# A nanobody against an NfeD-like domain, one replacement at a time

How do you grip a small strand-and-loop surface where greasy and aromatic side chains lie among lysines, hydroxyls and backbone groups? A binder has to cover the nonpolar parts without leaving polar groups buried and unpaired. That is the problem posed by this NfeD-like C-terminal domain-containing protein from Oscillatoriales, and the binder is a 126-residue nanobody.

Target sequence: MKEEVKLFSTPIVAIVEVAIAPSHSGRVKCMGTYWPARLYHNDCNLTLEPNQKVQVVGIANITLLVVR

Starting nanobody: EVQLVESGGGLVQPGGSLRLSCAASGRTFGTSAMAWFRQAPGQEREFVAGILVGDGISLYADSVRGRFTNSRDNSKNTLYLQMNSLRAEDTAVYYCAAWDVNNDNDDSPFGGFVYWGQGTLVTVSS

All structures and outcomes here come from computational prediction and assessment of the interface, not from measurement. Numbering runs sequentially along each chain and follows no antibody scheme. A script chooses the replacements, always in the binder, and each variant is built on and compared with the best design so far, the incumbent.

## Trial 1

The binder bearing tryptophan in place of Ile57 is predicted to stick far worse than the starting design, which remains the incumbent. Ile57, in CDR2, rests against target Phe8, whereas the variant cannot be placed reliably on the target. The indole is probably too bulky for this spot.

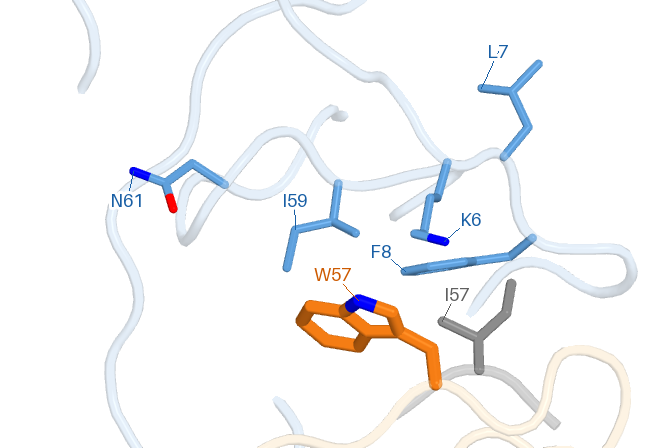
Tryptophan in place of Ile57 near target Lys6, Phe8 and Ile59, with the old side chain gray, the new one orange and target residues blue. Here and below, any dashes link polar atoms that lie close in one sampled model; some don't hold up in repeat predictions, and the text doesn't count them.

## Trial 2

Given histidine in place of Asp107, predicted binding stays about level. Neither residue holds a lasting contact with the target, so this CDR3 position seems to gain little from shedding its charge. The incumbent stands.

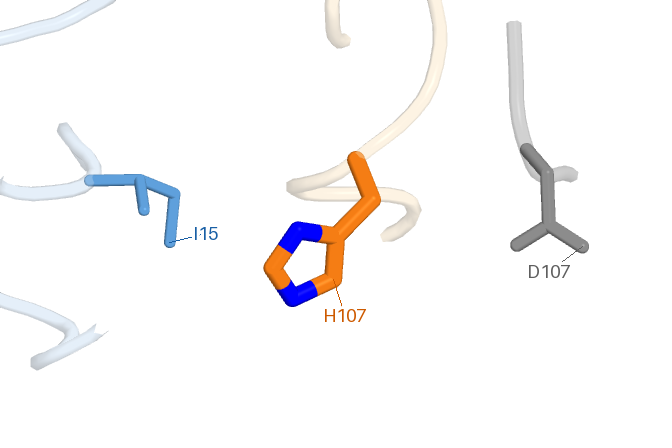
Histidine in place of Asp107 near target Ile15, with the old binder overlaid on the new pose.

## Trial 3

Next come leucine in place of Asp55 and tyrosine in place of Phe113, predicted to reduce binding sharply. Asp55, in CDR2, hydrogen-bonds to both the side chain and backbone of target Ser9, while Phe113, in CDR3, leans on target Met31. The variant yields no trustworthy complex and is dropped. Leucine's side chain cannot make those hydrogen bonds, but the tyrosine hydroxyl may also be responsible.

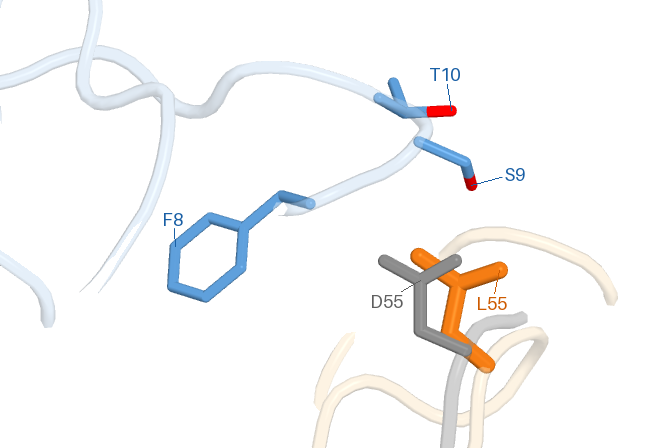
Leucine in place of Asp55 near target Phe8, Ser9 and Thr10, overlaid on the earlier pose.

## Trial 4

For asparagine in place of Pro109 with tryptophan in place of Phe113, the computed call is no real difference. The backbone hydrogen bond from Pro109 to target Lys29 goes, and asparagine only grazes target Val13 and Lys53. Tryptophan keeps the contact with target Met31 and adds a hydrogen bond to its backbone. Elsewhere, binder Phe110 reaches target Val13 while binder Leu52 leaves Met31. Gains and losses may cancel, and neither replacement is kept.

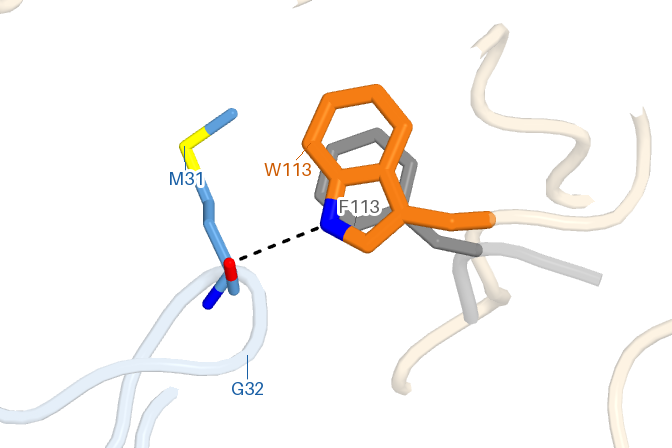
Tryptophan in place of Phe113 beside target Met31 and Gly32.

## Trial 5

With glutamine in place of Pro109 and leucine in place of Phe110, predicted binding roughly holds. The bond to target Lys29 again disappears, as does the faint touch of Phe110 on target Gly32, and neither newcomer finds a steady partner. Those contacts appear dispensable in this setting. The incumbent is unchanged.

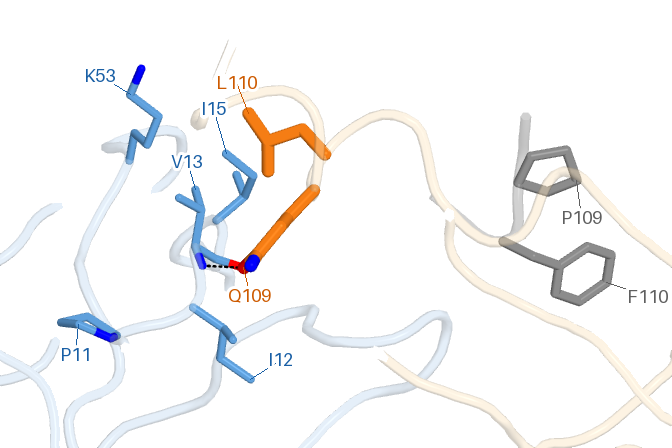
Glutamine in place of Pro109 and leucine in place of Phe110 near target Val13, Ile15 and Lys53, with the old binder overlaid on the new pose.

## Trial 6

The binder bearing proline in place of Leu52 and methionine in place of Phe110 is expected to stick far worse than the incumbent. Leu52, in CDR2, nestles among target Phe8, Ile12 and Met31, and the variant has no dependable binding mode. Since Phe110 is peripheral and could be exchanged in trial 5, I suspect the proline, which shrinks the side chain and constrains the backbone, though the pair cannot prove it. Both are discarded.

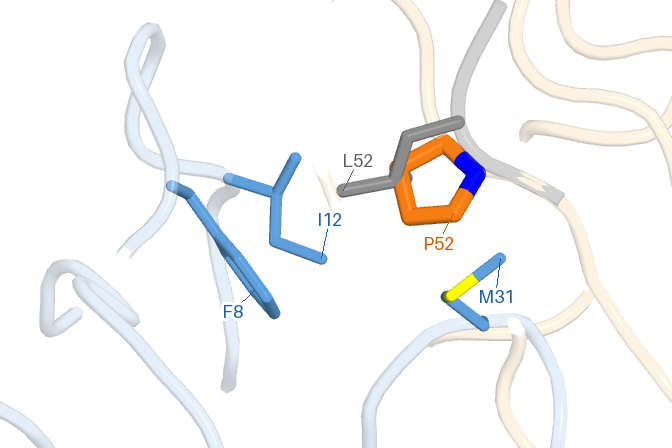
Proline in place of Leu52 near target Phe8, Ile12 and Met31, overlaid on the earlier pose.

## Trial 7

Given tyrosine in place of Leu52, predicted binding drops steeply. Again no convincing complex emerges, this time from a single change. The hydrophobic cluster that receives leucine seems particular about shape, and a long, rigid ring tipped with a hydroxyl presumably fits badly. Leucine stays.

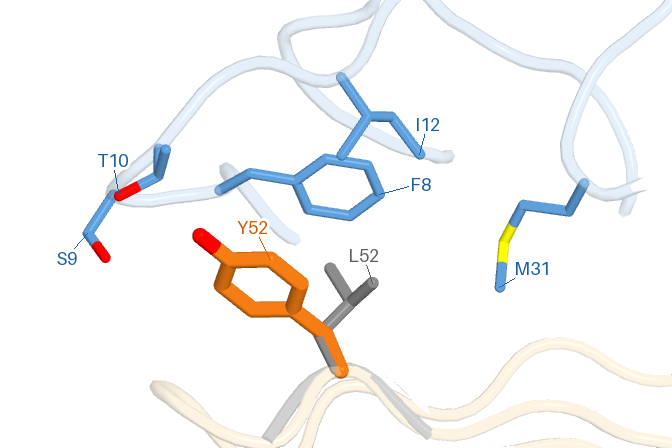
Tyrosine in place of Leu52 near target Phe8, Ile12 and Met31, overlaid on the earlier pose.

## Trial 8

Now take valine in place of Asp106, which is predicted to enhance binding. The aspartate in CDR3 has no stable partner, whereas valine settles against target Val13, plausibly covering nonpolar surface that a carboxylate would not. Target Met31 also trades binder Leu52 for the framework residue Phe47. The Val106 design becomes the incumbent.

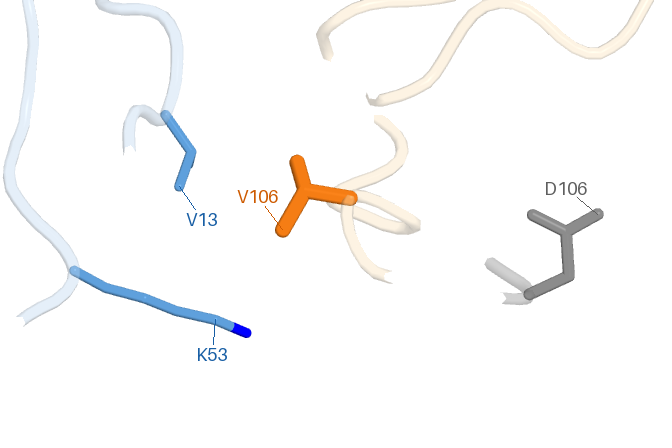
Valine in place of Asp106 near target Val13 and Lys53, with the old binder overlaid on the new pose.

## Trial 9

For glycine in place of Val101, the computed call is essentially a tie. Val101, in CDR3, only brushes target Thr10 and Ile12. Glycine gives that up while binder Asn103 comes against target Val13, perhaps compensating. Valine is retained.

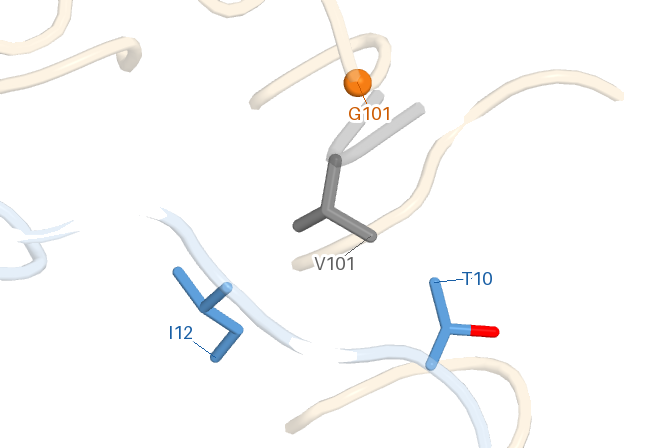
Glycine in place of Val101 near target Thr10 and Ile12.

## Trial 10

With alanine in place of Gly111, predicted binding worsens greatly. The glycine just skims target Gly32 and alanine makes no steady contact, which hardly explains so large an effect. CDR3 may need a backbone conformation here that only glycine adopts comfortably. The incumbent stands.

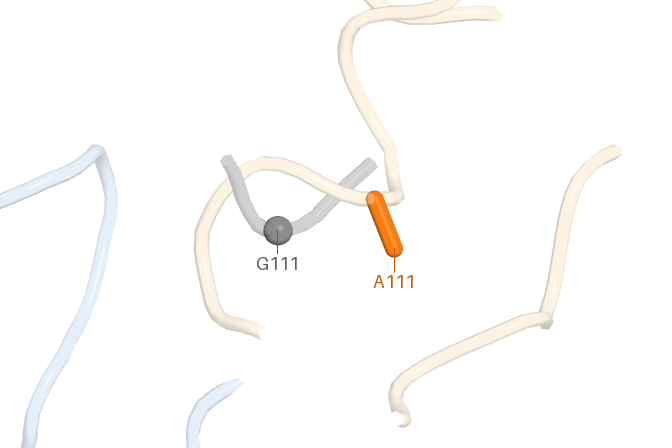
Alanine in place of Gly111, with the old binder overlaid on the new pose and no target residue close enough to draw.

## Trial 11

The binder bearing phenylalanine in place of Leu59 and valine in place of Pro109 is predicted to stick less well than the incumbent. Leu59, in CDR2, lies against target Met31, Trp35 and Ile59. Phenylalanine keeps these and adds target Phe8, but binder Ile57 loses its contact with target Lys6. Valine preserves the backbone bond to target Lys29. The larger ring may nudge CDR2 out of position, although its effect cannot be separated from the valine's. Neither is kept.

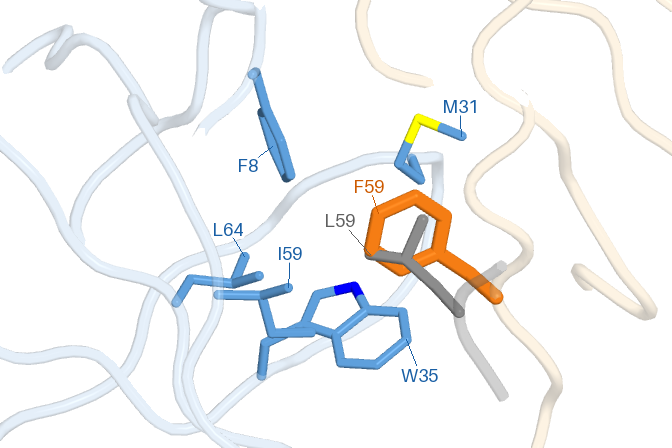
Phenylalanine in place of Leu59 among target Phe8, Met31, Trp35, Ile59 and Leu64.

## Trial 12

Given glutamate in place of Leu59, predicted binding falls a long way. The leucine's hydrophobic contacts give way to a complex that cannot be modelled with any assurance. Burying a carboxylate among methionine, tryptophan and isoleucine would cost its hydration and return little, a likely explanation. Leucine stays.

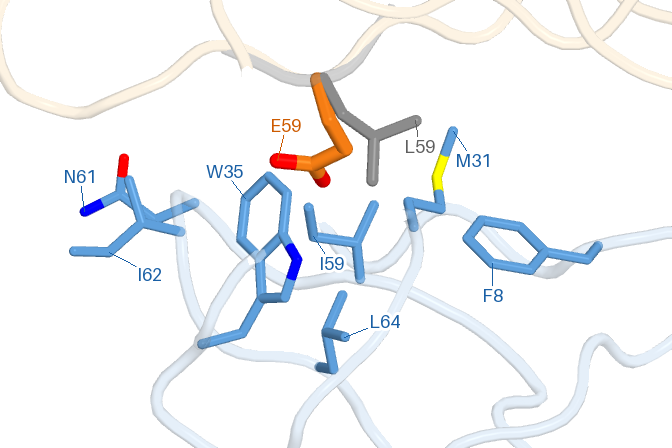
Glutamate in place of Leu59 near target Met31, Trp35 and Ile59, overlaid on the earlier pose.

## Trial 13

Next is glycine in place of Ser108, predicted to enhance binding. Serine has no regular contact with the target, but the glycine backbone hydrogen-bonds to target Lys29, as neighboring binder Pro109 already does. Glycine's freedom probably lets CDR3 turn its main chain toward the lysine. The new incumbent carries Val106 and Gly108.

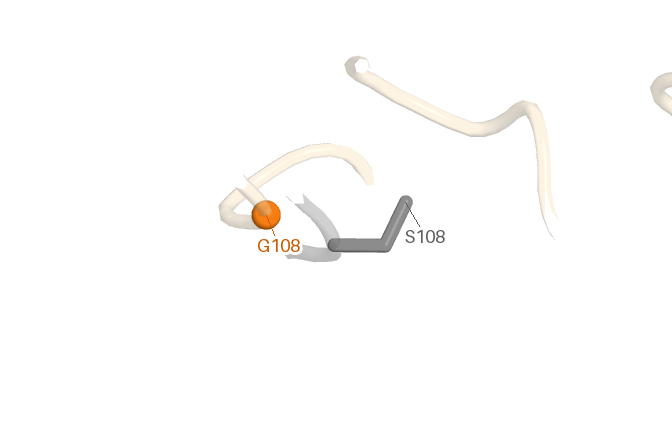
Glycine in place of Ser108, with no target residue close enough to draw.

## Trial 14

For glutamine in place of Phe113, the computed call is far worse. The ring's contact with target Met31 is gone, and no credible complex forms. Aromatic rings pair well with methionine, and the tolerance of tryptophan in trial 4 fits a need for a large, mostly nonpolar face here. Phenylalanine is retained.

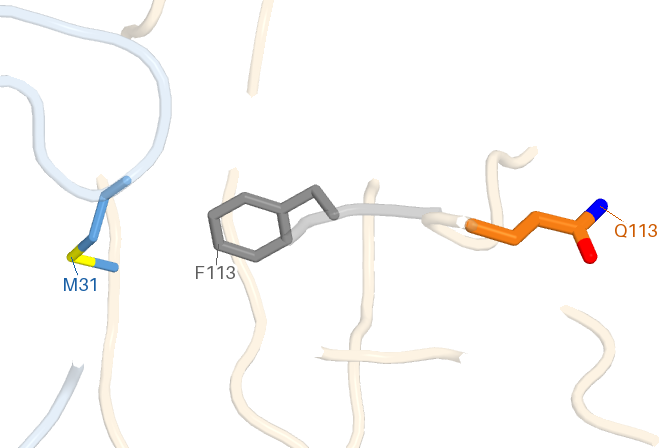
Glutamine in place of Phe113 near target Met31, overlaid on the earlier pose.

## Trial 15

With arginine in place of Asp55 and tyrosine in place of Phe110, predicted binding worsens severely. Arginine still lies against target Phe8 and Ser9, but exchanges the aspartate's hydrogen bonds to Ser9 for a bond to the backbone of target Leu7. Tyrosine grazes target Gly32 just as phenylalanine does. Together with trial 3, this points to the Ser9 bonds, although Asp55 is not changed alone in either. The pair is dropped.

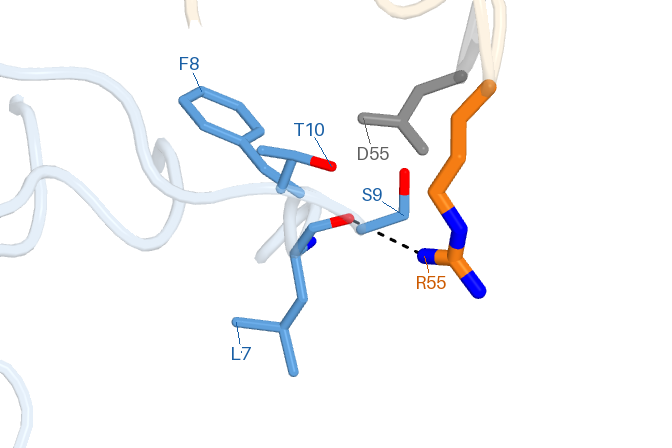
Arginine in place of Asp55 beside target Leu7, Phe8, Ser9 and Thr10.

## Trial 16

The binder bearing proline in place of Gly108 is expected to stick far worse than the incumbent. Proline presses against target Lys29, but the backbone bonds to it from binder positions 108 and 109 are lost. Binder Trp99 also leaves target Ile12, while framework Phe37 meets target Gly32. A rigid residue apparently reshapes the loop, consistent with glycine's advantage over serine. Glycine stays.

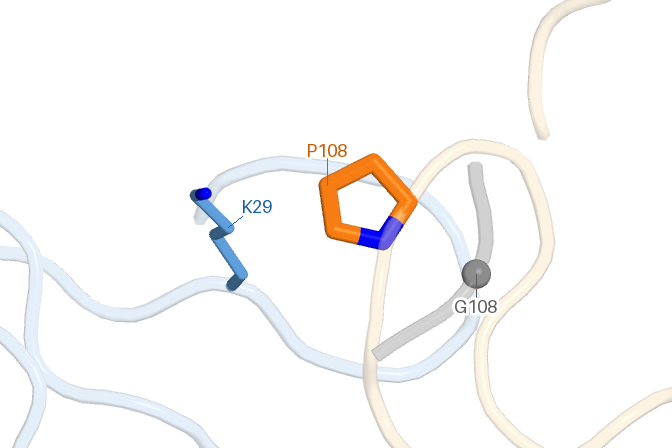
Proline in place of Gly108 beside target Lys29.

## Trial 17

Given serine in place of Phe29 and arginine in place of Gly54, predicted binding rises. Binder position 29, in CDR1, has no steady target contact with either residue. In CDR2, arginine lightly touches target Ser9 and Thr10, where glycine has no lasting contact. So little changes at the interface that the gain is unexplained, and neither replacement can be credited alone. Both join the incumbent.

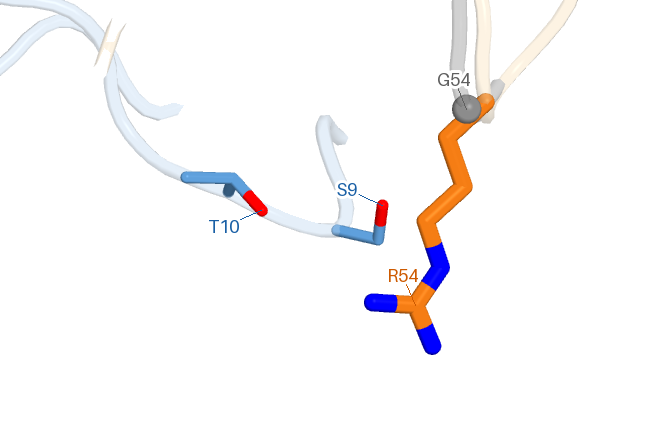
Arginine in place of Gly54 near target Ser9 and Thr10.

## Trial 18

Now consider proline in place of Ala33, predicted to reduce binding greatly. Either residue at this CDR1 position makes only glancing contact with target Met31, yet the binder shifts on the target. Binder Val101 loses its now firmer contacts with target Thr10 and Ile12, and binder Asp104 loses a backbone hydrogen bond to target Lys53. Proline probably distorts the backbone that supports CDR3, and it is not kept.

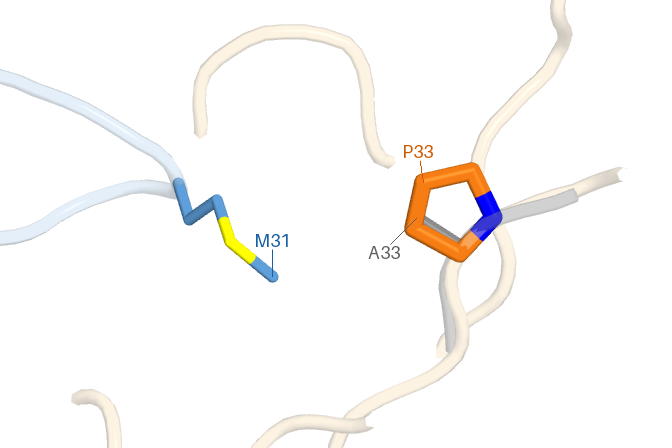
Proline in place of Ala33 near target Met31.

## The resulting design

The best design overall comes from trial 17 and carries Ser29, Arg54, Val106 and Gly108. It is predicted to bind far better than the start, with a confidently modelled interface.

Final nanobody: EVQLVESGGGLVQPGGSLRLSCAASGRTSGTSAMAWFRQAPGQEREFVAGILVRDGISLYADSVRGRFTNSRDNSKNTLYLQMNSLRAEDTAVYYCAAWDVNNDNVDGPFGGFVYWGQGTLVTVSS

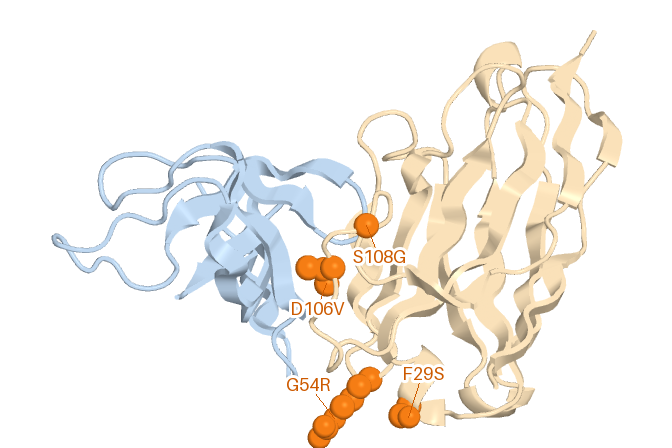
The whole final complex, with the target pale blue, the binder pale orange and side chains that differ from the start as orange spheres.

## What this target wants

The predictions favor well-fitted hydrophobic side chains over target Phe8, Ile12, Met31 and Trp35. On the binder, that means aliphatic Leu52, Ile57 and Leu59 and an aromatic ring at 113, supported by Phe47 and Trp99. A small nonpolar residue at 106 extends the coverage to target Val13 and Ile15.

The favored polar contacts are Asp55 with target Ser9 and the CDR3 backbone with target Lys29 and Lys53. Glycine is preferred at binder positions 108 and 111, probably for loop geometry, while 101, 107, 109 and 110 tolerate at least some change. Ser29 and Arg54 are supported only as a pair.

The models argue against large aromatics at binder positions 52 and 57, a carboxylate at 59, a polar amide at 113, and proline at 33 or 108. Less certainly, they also argue against giving up Asp55.